# Fitting a nanobody to glycine cleavage system H protein

The nanobody covers a patch of glycine cleavage system H protein made of β-strands and neighbouring loops, where acidic side chains lie among hydrophobic ones and exposed backbone. It reaches this surface with two of its own loops, CDR2 and CDR3.

Target sequence: MPTSLPNELKYTKEHEWIRIEGDKASIGVTGFALEQLGDVVYIELPAIGSSLVAHKAFGTIESTKAVSELFSPATGKVVEINNAIVDAPESLVADAYHKGWLVKVEIAKQPEELMTADEYEKYISGAQ

Starting nanobody: EVQLLESGGGEVQPGGSLRLSCAASGFTISDYPVSWYRQAPGKQREWVSTILYSGKTYYAESVKGRFTISRDNAKNTLYLQMSSLRAEDTAVYYCAKNKNRFVFSKNDDLVDYWGQGTLVTVKP

Predicted starting complex, target first:
């Protein structure tokens, strides 16, 4: 069940969110993406120290019937991985926007092509 | 205009090999999940294999270890190398483009373009 979109986050067309706090950021997937996937059974994330590139795939989420690639909102280096979510992927849907962060990165430059919560809501509703 | 054109089908003996090709135009093949599906006479179309944006590959259990999906980005072409072919592999094989970059479904509900198909016949 999708929850309201946190206004402090920014969103991408690939259905990831980013929480920017100075030169560090947390990255996860939106409730909409999780709704599309169904029952998540496996998450693959890059190693700490890996470089992410904006709009490039950095990992995968798999469900019983579907697979989604994870696309980075930002360019930067992975400094933390949420092992609790990797170890219990089914728990991601319970709190996608807080406990459900997947990686933390040290960002190299300000990300581009991000949407506000209002813009993302319009995007997923199909309003055009 | 997006187009997908399969080739390489034919008749083969059990245990034989074939390589299918799917030439894509109107989009960059490495930008989307692309898949092979097949439909045997009188059966529903079934998923065979997918290669993701990242290059990660997935296979139906019935073909795992015998079929290999790959792509040549310079030629904008998807391939299916089939080995150890069996009578049950007889089908029309279709190349398919996924609607968007981030999710594919094995049930084909996210496919937006199909090729015309190429027939593979494995003799009894």
């Amino acid at each position: 069940m999708p929850t309201s979109l946190p206004n402090e986050l920014k969103y991408t067309k690939e259905h990831e969110w980013i929480r920017i706090e100075g030169d560090k950021a947390s990255i996860g997937v939106t409730g909409f993406a999780l709704e599309q996937l169904g029952d998540v059974v496996y998450i693959e994330l890059p190693a700490i120290g890996s470089s992410l590139v904006a709009h490039k795939a950095f990992g995968t989420i798999e469900s019983t019937k579907a697979v989604s690639e994870l696309f980075s909102p930002a360019t930067g280096k992975v400094v933390e991985i949420n092992n609790a979510i990797v170890d219990a992927p089914e728990s991601l849907v319970a709190d996608a926007y807080h406990k459900g962060w997947l990686v933390k990165v040290e960002i190299a430059k300000q990300p581009e092509e991000l949407m506000t919560a209002d813009e993302y809501e319009k995007y997923i509703s199909g309003a055009q | 205009e997006v187009q997908l054109l399969e080739s390489g089908g034919g008749e083969v003996q059990p245990g034989g090999s074939l390589r299918l090709s799917c030439a894509a135009s109107g989009f960059t093949i490495s930008d989307y999940p692309v898949s092979w599906y097949r439909q045997a006479p009188g059966k529903q179309r079934e998923w065979v294999s997918t290669i993701l944006y990242s290059g990660k590959t997935y296979y139906a259990e019935s073909v795992k270890g015998r079929f290999t999906i790959s792509r040549d980005n310079a030629k904008n072409t998807l391939y299916l190398q089939m080995s150890s072919l069996r009578a049950e592999d007889t089908a029309v094989y279709y190349c398919a483009k996924n609607k968007n970059r981030f999710v594919f479904s094995k049930n084909d509900d996210l496919v937006d373009y199909w090729g015309q198909g190429t027939l593979v016949t494995v003799k009894p």

Every complex here is a computed model, and every binding outcome is a prediction rather than a measurement. Each round makes one or two swaps in the reference, the best design so far, and is judged against it. Residues are numbered sequentially along each chain, not by an antibody scheme.

## CDR3 and CDR2 along the target strand

Q: Binder Phe102, in CDR3, rests against target His15 and Phe71, and its backbone hydrogen-bonds to Ser68 and Glu69. Is F102S a predicted gain, a loss or neutral for binding?

A: A predicted gain, and the variant becomes the reference. Ser102 keeps the Glu69 and Phe71 contacts and adds a hydrogen bond to the backbone of target Glu14. A small side chain may fit here more comfortably than a ring.

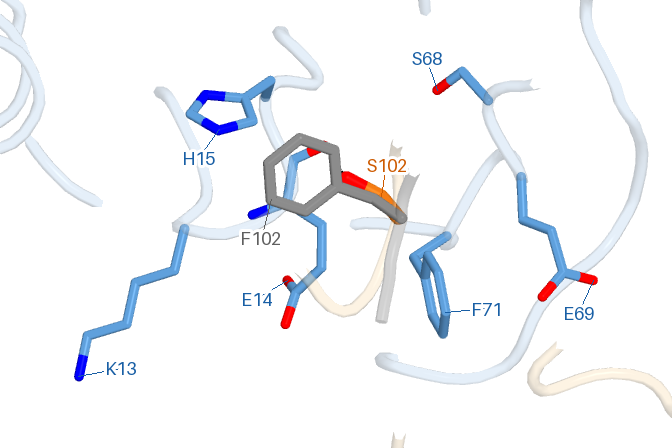
F102S, with the old side chain gray, the new one orange, and target residues including Glu14, His15 and Phe71 blue. Each close-up shows one of several predicted models, with close polar atoms joined by dashes; some don't hold up in repeat predictions, and the text doesn't count them.

Q: Binder Phe104, also in CDR3, pairs backbone to backbone with target Val67. Does F104E strengthen or weaken the complex?

A: It greatly weakens the modelled complex and is dropped. No reliable binding arrangement emerges, so there are no new contacts to read. An added negative charge may be unwelcome beside valine on an already acidic surface.

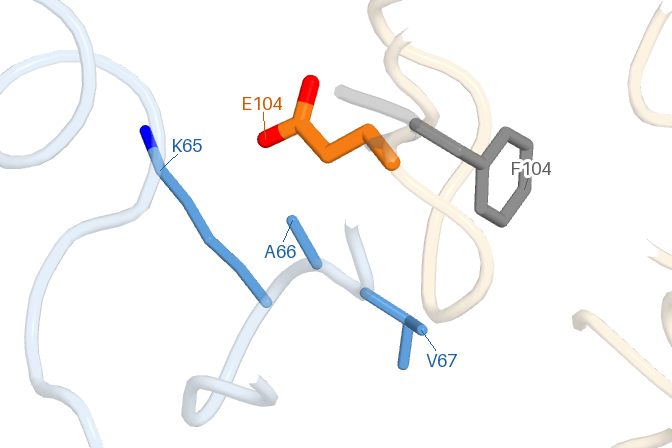
F104E beside target Lys65, Ala66 and Val67.

Q: Binder Tyr58, in CDR2, hydrogen-bonds to target Glu62 and leans on both it and Val67, the backbone partner of binder Phe104. Is complex formation favoured or disfavoured by Y58G with F104V?

A: Disfavoured, the prediction says, and neither swap stays. Gly58 makes no lasting contact, while Val104 keeps the backbone bond. Losing two rings probably outweighs the new contacts of binder Lys106, including a salt bridge to Glu62, but the swaps cannot be judged separately.

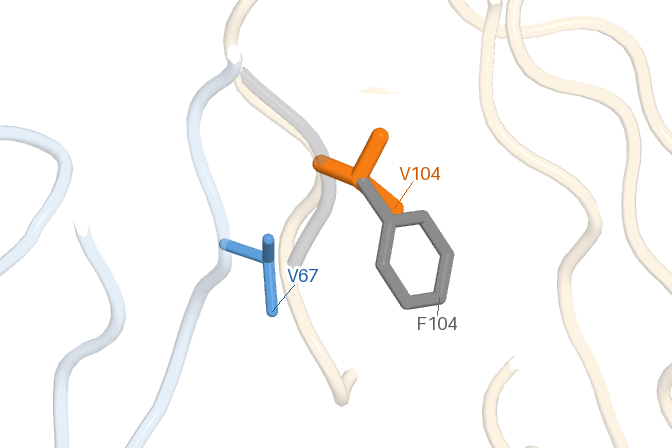
F104V beside target Val67.

Q: Y58R alone replaces the ring that touches target Glu62 and Val67. Should we expect the variant to keep, gain or lose binding?

A: It is expected to keep about the same binding, so the reference stands. Arg58 forms a salt bridge with Glu62, which plausibly offsets the lost hydrogen bond and packing.

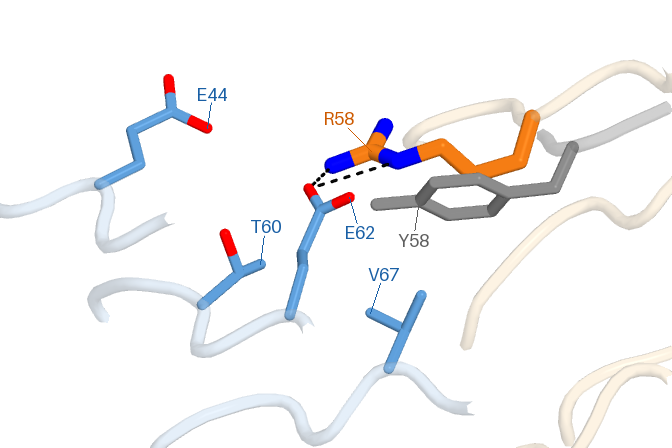
Y58R with target Glu44, Thr60, Glu62 and Val67.

Q: F104L puts another hydrophobic residue where binder Phe104 bonds to the backbone of target Val67. Does it damage the interface?

A: Yes, predicted binding suffers, and Phe104 stays. Leu104 keeps the bond and touches Val67, but binder Tyr58 loses its hold on target Glu62. The phenyl ring may help position its neighbours, since local contacts alone do not explain the loss.

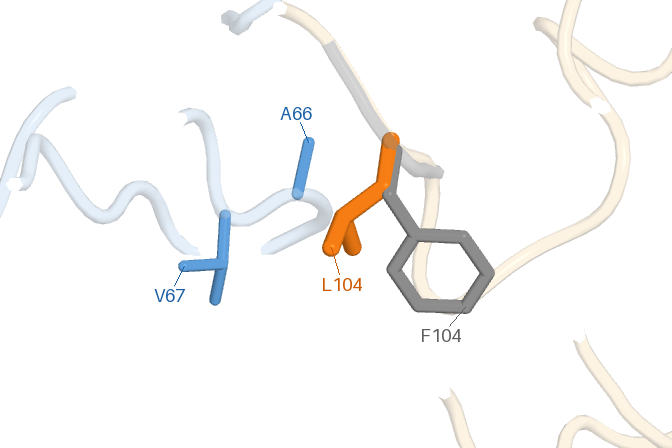
F104L near target Ala66 and Val67.

## Around target Ser68 and Glu69

Q: Binder Ser54, in CDR2, hydrogen-bonds to target Glu69 through both backbone and side chain. Would you label S54R a gain, a loss or neutral?

A: A computed loss, so it is set aside. Arg54 spreads over target Ala57, Phe58, Gly59 and Glu69 and bonds to the Phe58 backbone, but gives up the side-chain bond to Glu69. Broader contact apparently cannot replace a well-placed hydroxyl.

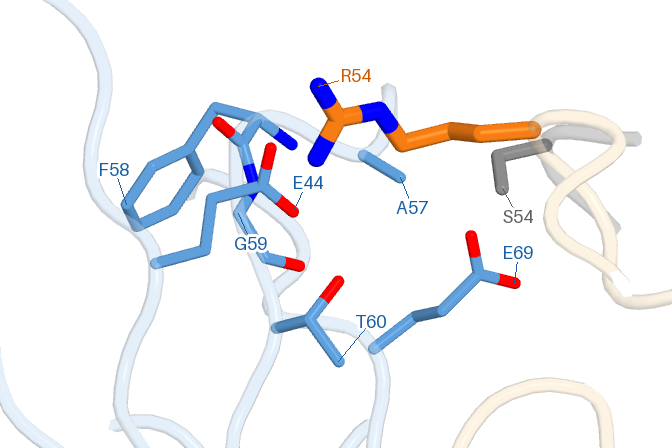
S54R with target Ala57, Phe58, Gly59 and Glu69.

Q: Binder Val103, in CDR3, sits against target Ser68. Does V103Y make the complex stronger or weaker?

A: Neither, as modelled, and the reference is unchanged. Tyr103 reaches target Gln36 and Ala66 as well as Ser68. Accommodating a rigid ring may cost about as much as those contacts return.

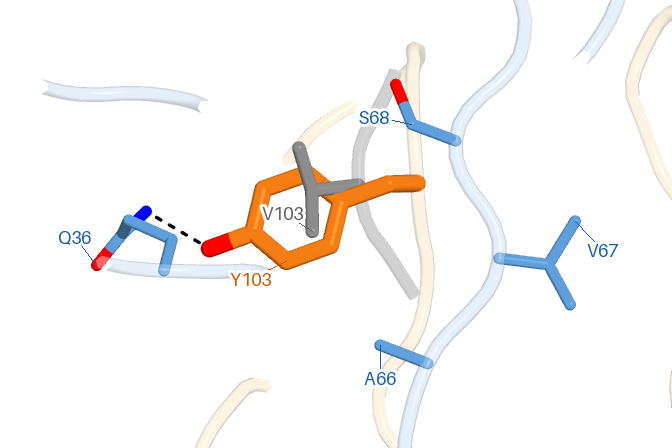
V103Y among target Gln36, Ala66 and Ser68.

Q: S54G removes the side chain that makes one of binder Ser54's two bonds to target Glu69. Does this favour or disfavour the complex?

A: It is predicted to disfavour it, so Ser54 remains. Gly54 holds only the backbone bond, and binder Tyr53 slips off target Ala57. A larger and a smaller residue both lose the hydroxyl's bond and both fare worse, which suggests that it matters.

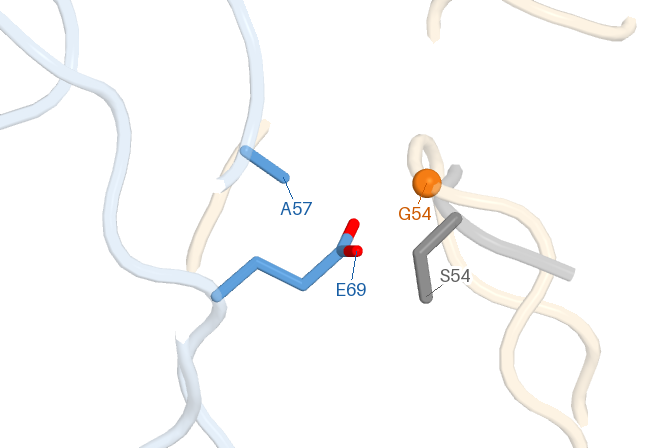
S54G near target Ala57 and Glu69.

## The target's Lys65 loop and neighbouring strands

Q: Binder Lys106, in CDR3, lies against target Lys65, and their backbones share a hydrogen bond. Is K106G likely to keep, gain or lose binding?

A: It is expected to lose binding and is not kept. Gly106 retains the backbone bond without the packing. Side-chain contact seems useful here, and glycine may also loosen the loop.

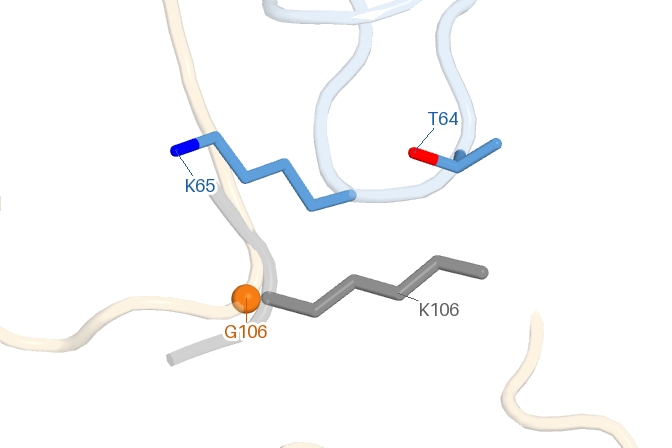
K106G beside target Thr64 and Lys65.

Q: K106Y replaces that same lysine, next to target Lys65, with an aromatic residue. Can you tell whether it harms the interface?

A: It does not: predicted binding benefits, and this becomes the reference. Tyr106 keeps the backbone bond and lies across target Lys65, Ala66 and Val67. The flat ring probably covers their nonpolar atoms better than a flexible, charged chain does.

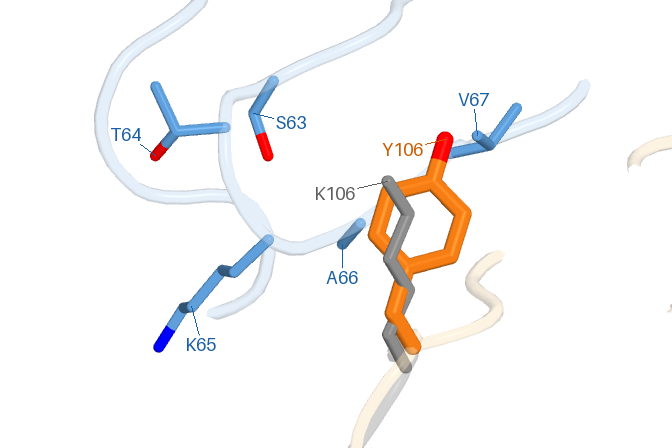
K106Y with target Lys65, Ala66 and Val67.

Q: Binder Lys56, in CDR2, makes a salt bridge with target Glu44 and a hydrogen bond to Thr60. Does K56N count as a gain, a loss or neutral?

A: A predicted loss, so the lysine stays. Asn56 only grazes target Thr60 and Glu69. It probably lacks both the reach and the charge to engage Glu44.

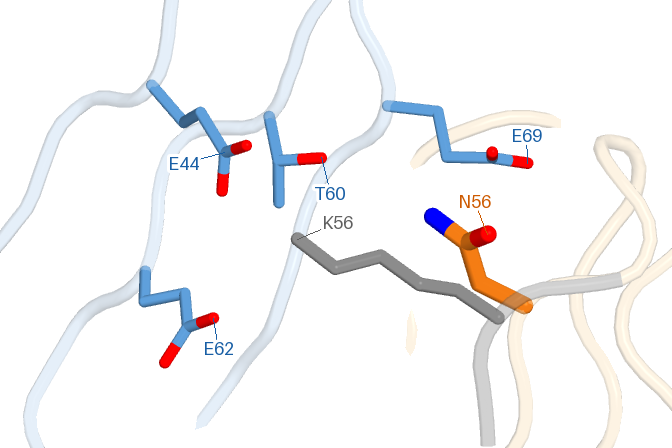
K56N with target Glu44, Thr60 and Glu69.

Q: Binder Ser102 bonds to the backbones of target Glu14 and Glu69 and touches Phe71, while binder Tyr106 covers target Lys65 to Val67. Do S102N and Y106Q together strengthen or weaken the complex?

A: They weaken it in the model and are discarded. Asn102 keeps serine's contacts and adds others with Glu14 and Ser68, whereas Gln106 retains only its backbone bond. Lost ring packing is a plausible cause, though neither swap is tested alone.

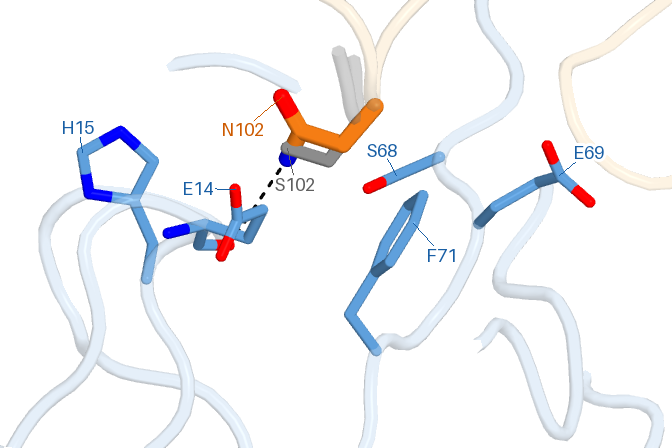
S102N among target Glu14, Ser68, Glu69 and Phe71.

Q: Binder Ser105 hydrogen-bonds to the backbone of target Lys65, at the start of the stretch that binder Tyr106 covers. Is binding favoured or disfavoured by S105W with Y106L?

A: Disfavoured, as computed, and the reference holds. Trp105 touches target Lys65 and Ala66 but lacks serine's bond, while Leu106 merely brushes Lys65 and loses its backbone pairing. Together the swaps may unseat this end of CDR3.

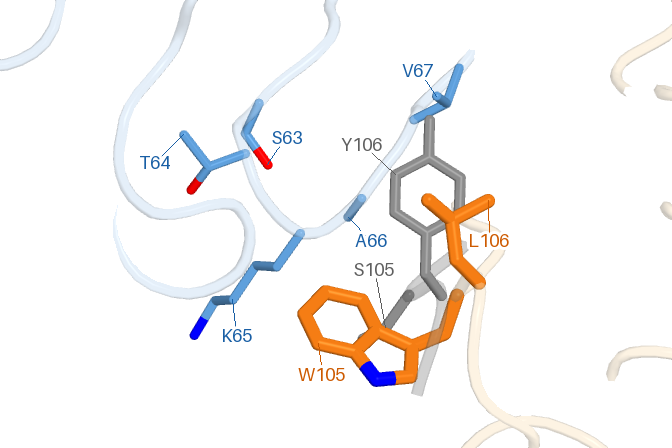
S105W and Y106L near target Lys65, Ala66 and Val67.

Q: Binder Phe104 and Tyr106 pair with the backbones of target Val67 and Lys65, and the tyrosine ring spans that segment. Would F104N with Y106W keep, gain or lose binding?

A: The pair is expected to lose binding and is left behind. Both backbone bonds survive and Trp106 covers the same residues, so the contacts do not explain the result. The earlier losses at position 104 cast suspicion on Asn104, without proving it responsible.

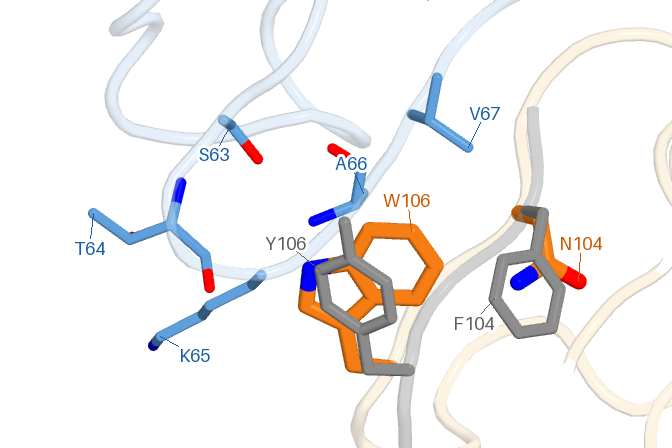
F104N and Y106W alongside target Lys65, Ala66 and Val67.

Q: Y106R puts a long, positive side chain in place of the ring lying on target Lys65, Ala66 and Val67. Is the interface damaged?

A: Yes, modelled binding suffers, and Tyr106 stays. Arg106 makes only the backbone bond. Lost packing is the likely reason, perhaps compounded by a like charge near Lys65.

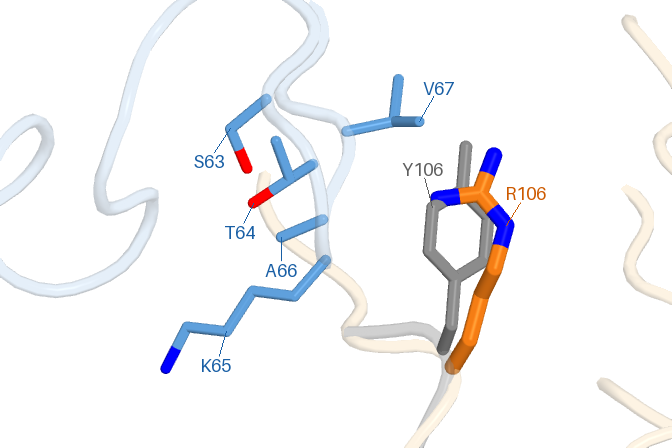
Y106R facing target Lys65, Ala66 and Val67.

Q: Y106L by itself offers the same target residues a branched, nonpolar side chain instead of tyrosine. Gain, loss or neutral?

A: A predicted loss, leaving the reference as it is. Leu106 bonds to and touches Lys65 but misses Ala66 and Val67. Hydrophobicity alone seems insufficient without the breadth of a ring.

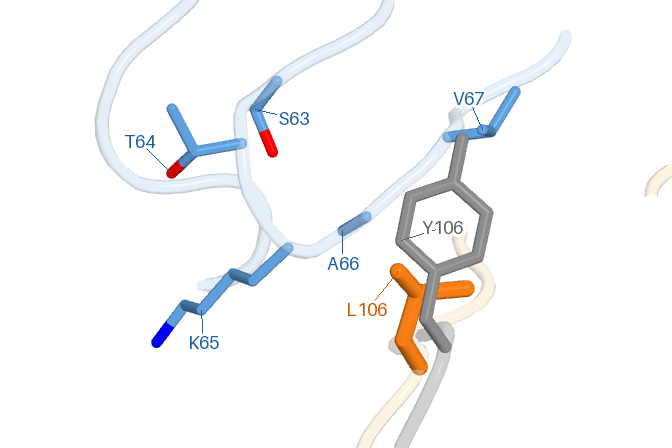
Y106L beside target Lys65, Ala66 and Val67.

## The flanks of the strand: target Gln36 and Glu14

Q: In the current reference, binder Val103 only skims target Gln36, Leu37, Ala66, Val67 and Ser68. Does V103M strengthen or weaken the complex?

A: It greatly strengthens the predicted complex and joins the reference. Met103 settles against Gln36 and Leu37 on a helix and Ala66 and Ser68 on the strand. Its flexible, nonpolar chain probably fills a space that valine is too short for and tyrosine too rigid for.

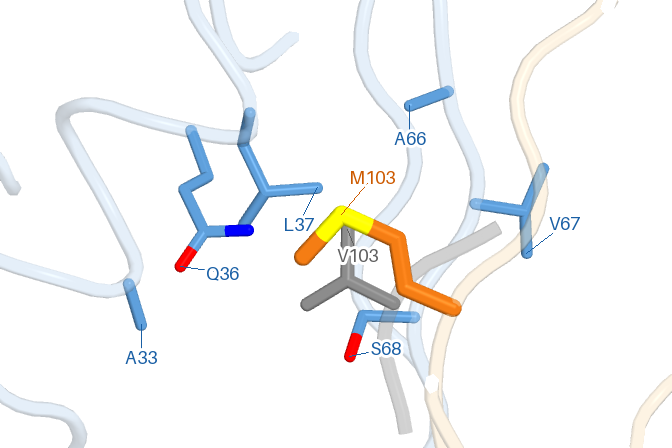
V103M among target Gln36, Leu37, Ala66 and Ser68.

Q: Binder Tyr53, in CDR2, hydrogen-bonds to the target's Lys56, touches it along with Ala57 and Phe71, and bonds through its backbone to Glu69. Binder Ser102 now contacts just target Glu69 and Phe71. Is complex formation favoured or disfavoured by Y53R with S102A?

A: Favoured, by prediction, and both swaps are kept. Arg53 forms a salt bridge with target Glu14 and Ala102 nestles against the same residue, while both retain their Glu69 and Phe71 contacts. Binder Tyr58 lets go of target Glu62. A better match of charge and shape around Glu14 may explain the gain, but neither swap can take sole credit.

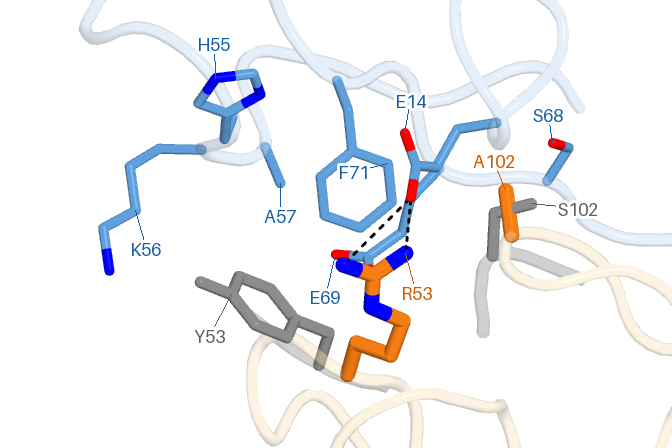
Y53R and S102A with target Glu14, Lys56, Glu69 and Phe71.

## The interface as a whole

The best design carries Y53R, F102A (by way of serine), V103M and K106Y. It is predicted to bind far better than the start, and its interface is modelled with confidence.

Final nanobody: EVQLLESGGGEVQPGGSLRLSCAASGFTISDYPVSWYRQAPGKQREWVSTILRSGKTYYAESVKGRFTISRDNAKNTLYLQMSSLRAEDTAVYYCAKNKNRAMFSYNDDLVDYWGQGTLVTVKP

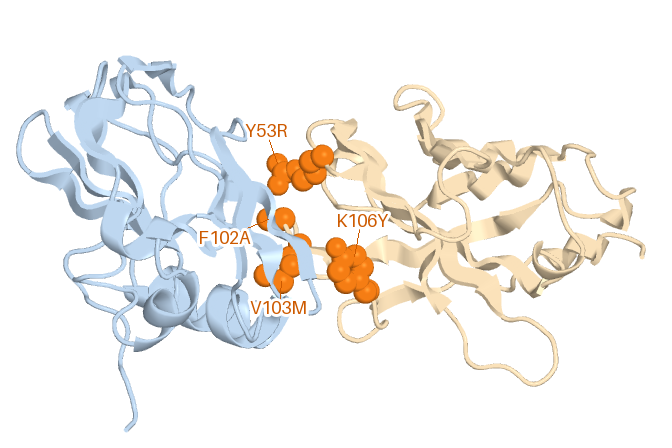
The final complex, with the target pale blue, the binder pale orange and the side chains that differ from the start as orange spheres.

The predictions favour a CDR3 whose positions 102, 104 and 106 pair with the backbone of target Glu69, Val67 and Lys65. On that frame they prefer a small residue at 102, flexible methionine at 103 reaching the helix, phenylalanine at 104 and a tyrosine ring at 106.

In CDR2, they favour the Ser54 hydroxyl for target Glu69 and lysine at 56, although its bridge to target Glu44 is not seen in the final model. Binder position 58 accepts tyrosine or arginine, and Arg53 suits target Glu14, at least alongside Ala102.

Above all, the predictions argue against glutamate at binder position 104. They also discourage glycine or arginine at 54, asparagine at 56 and giving up the ring at 106. Extra contacts alone do not assure a predicted gain, especially when they displace a hydrogen bond.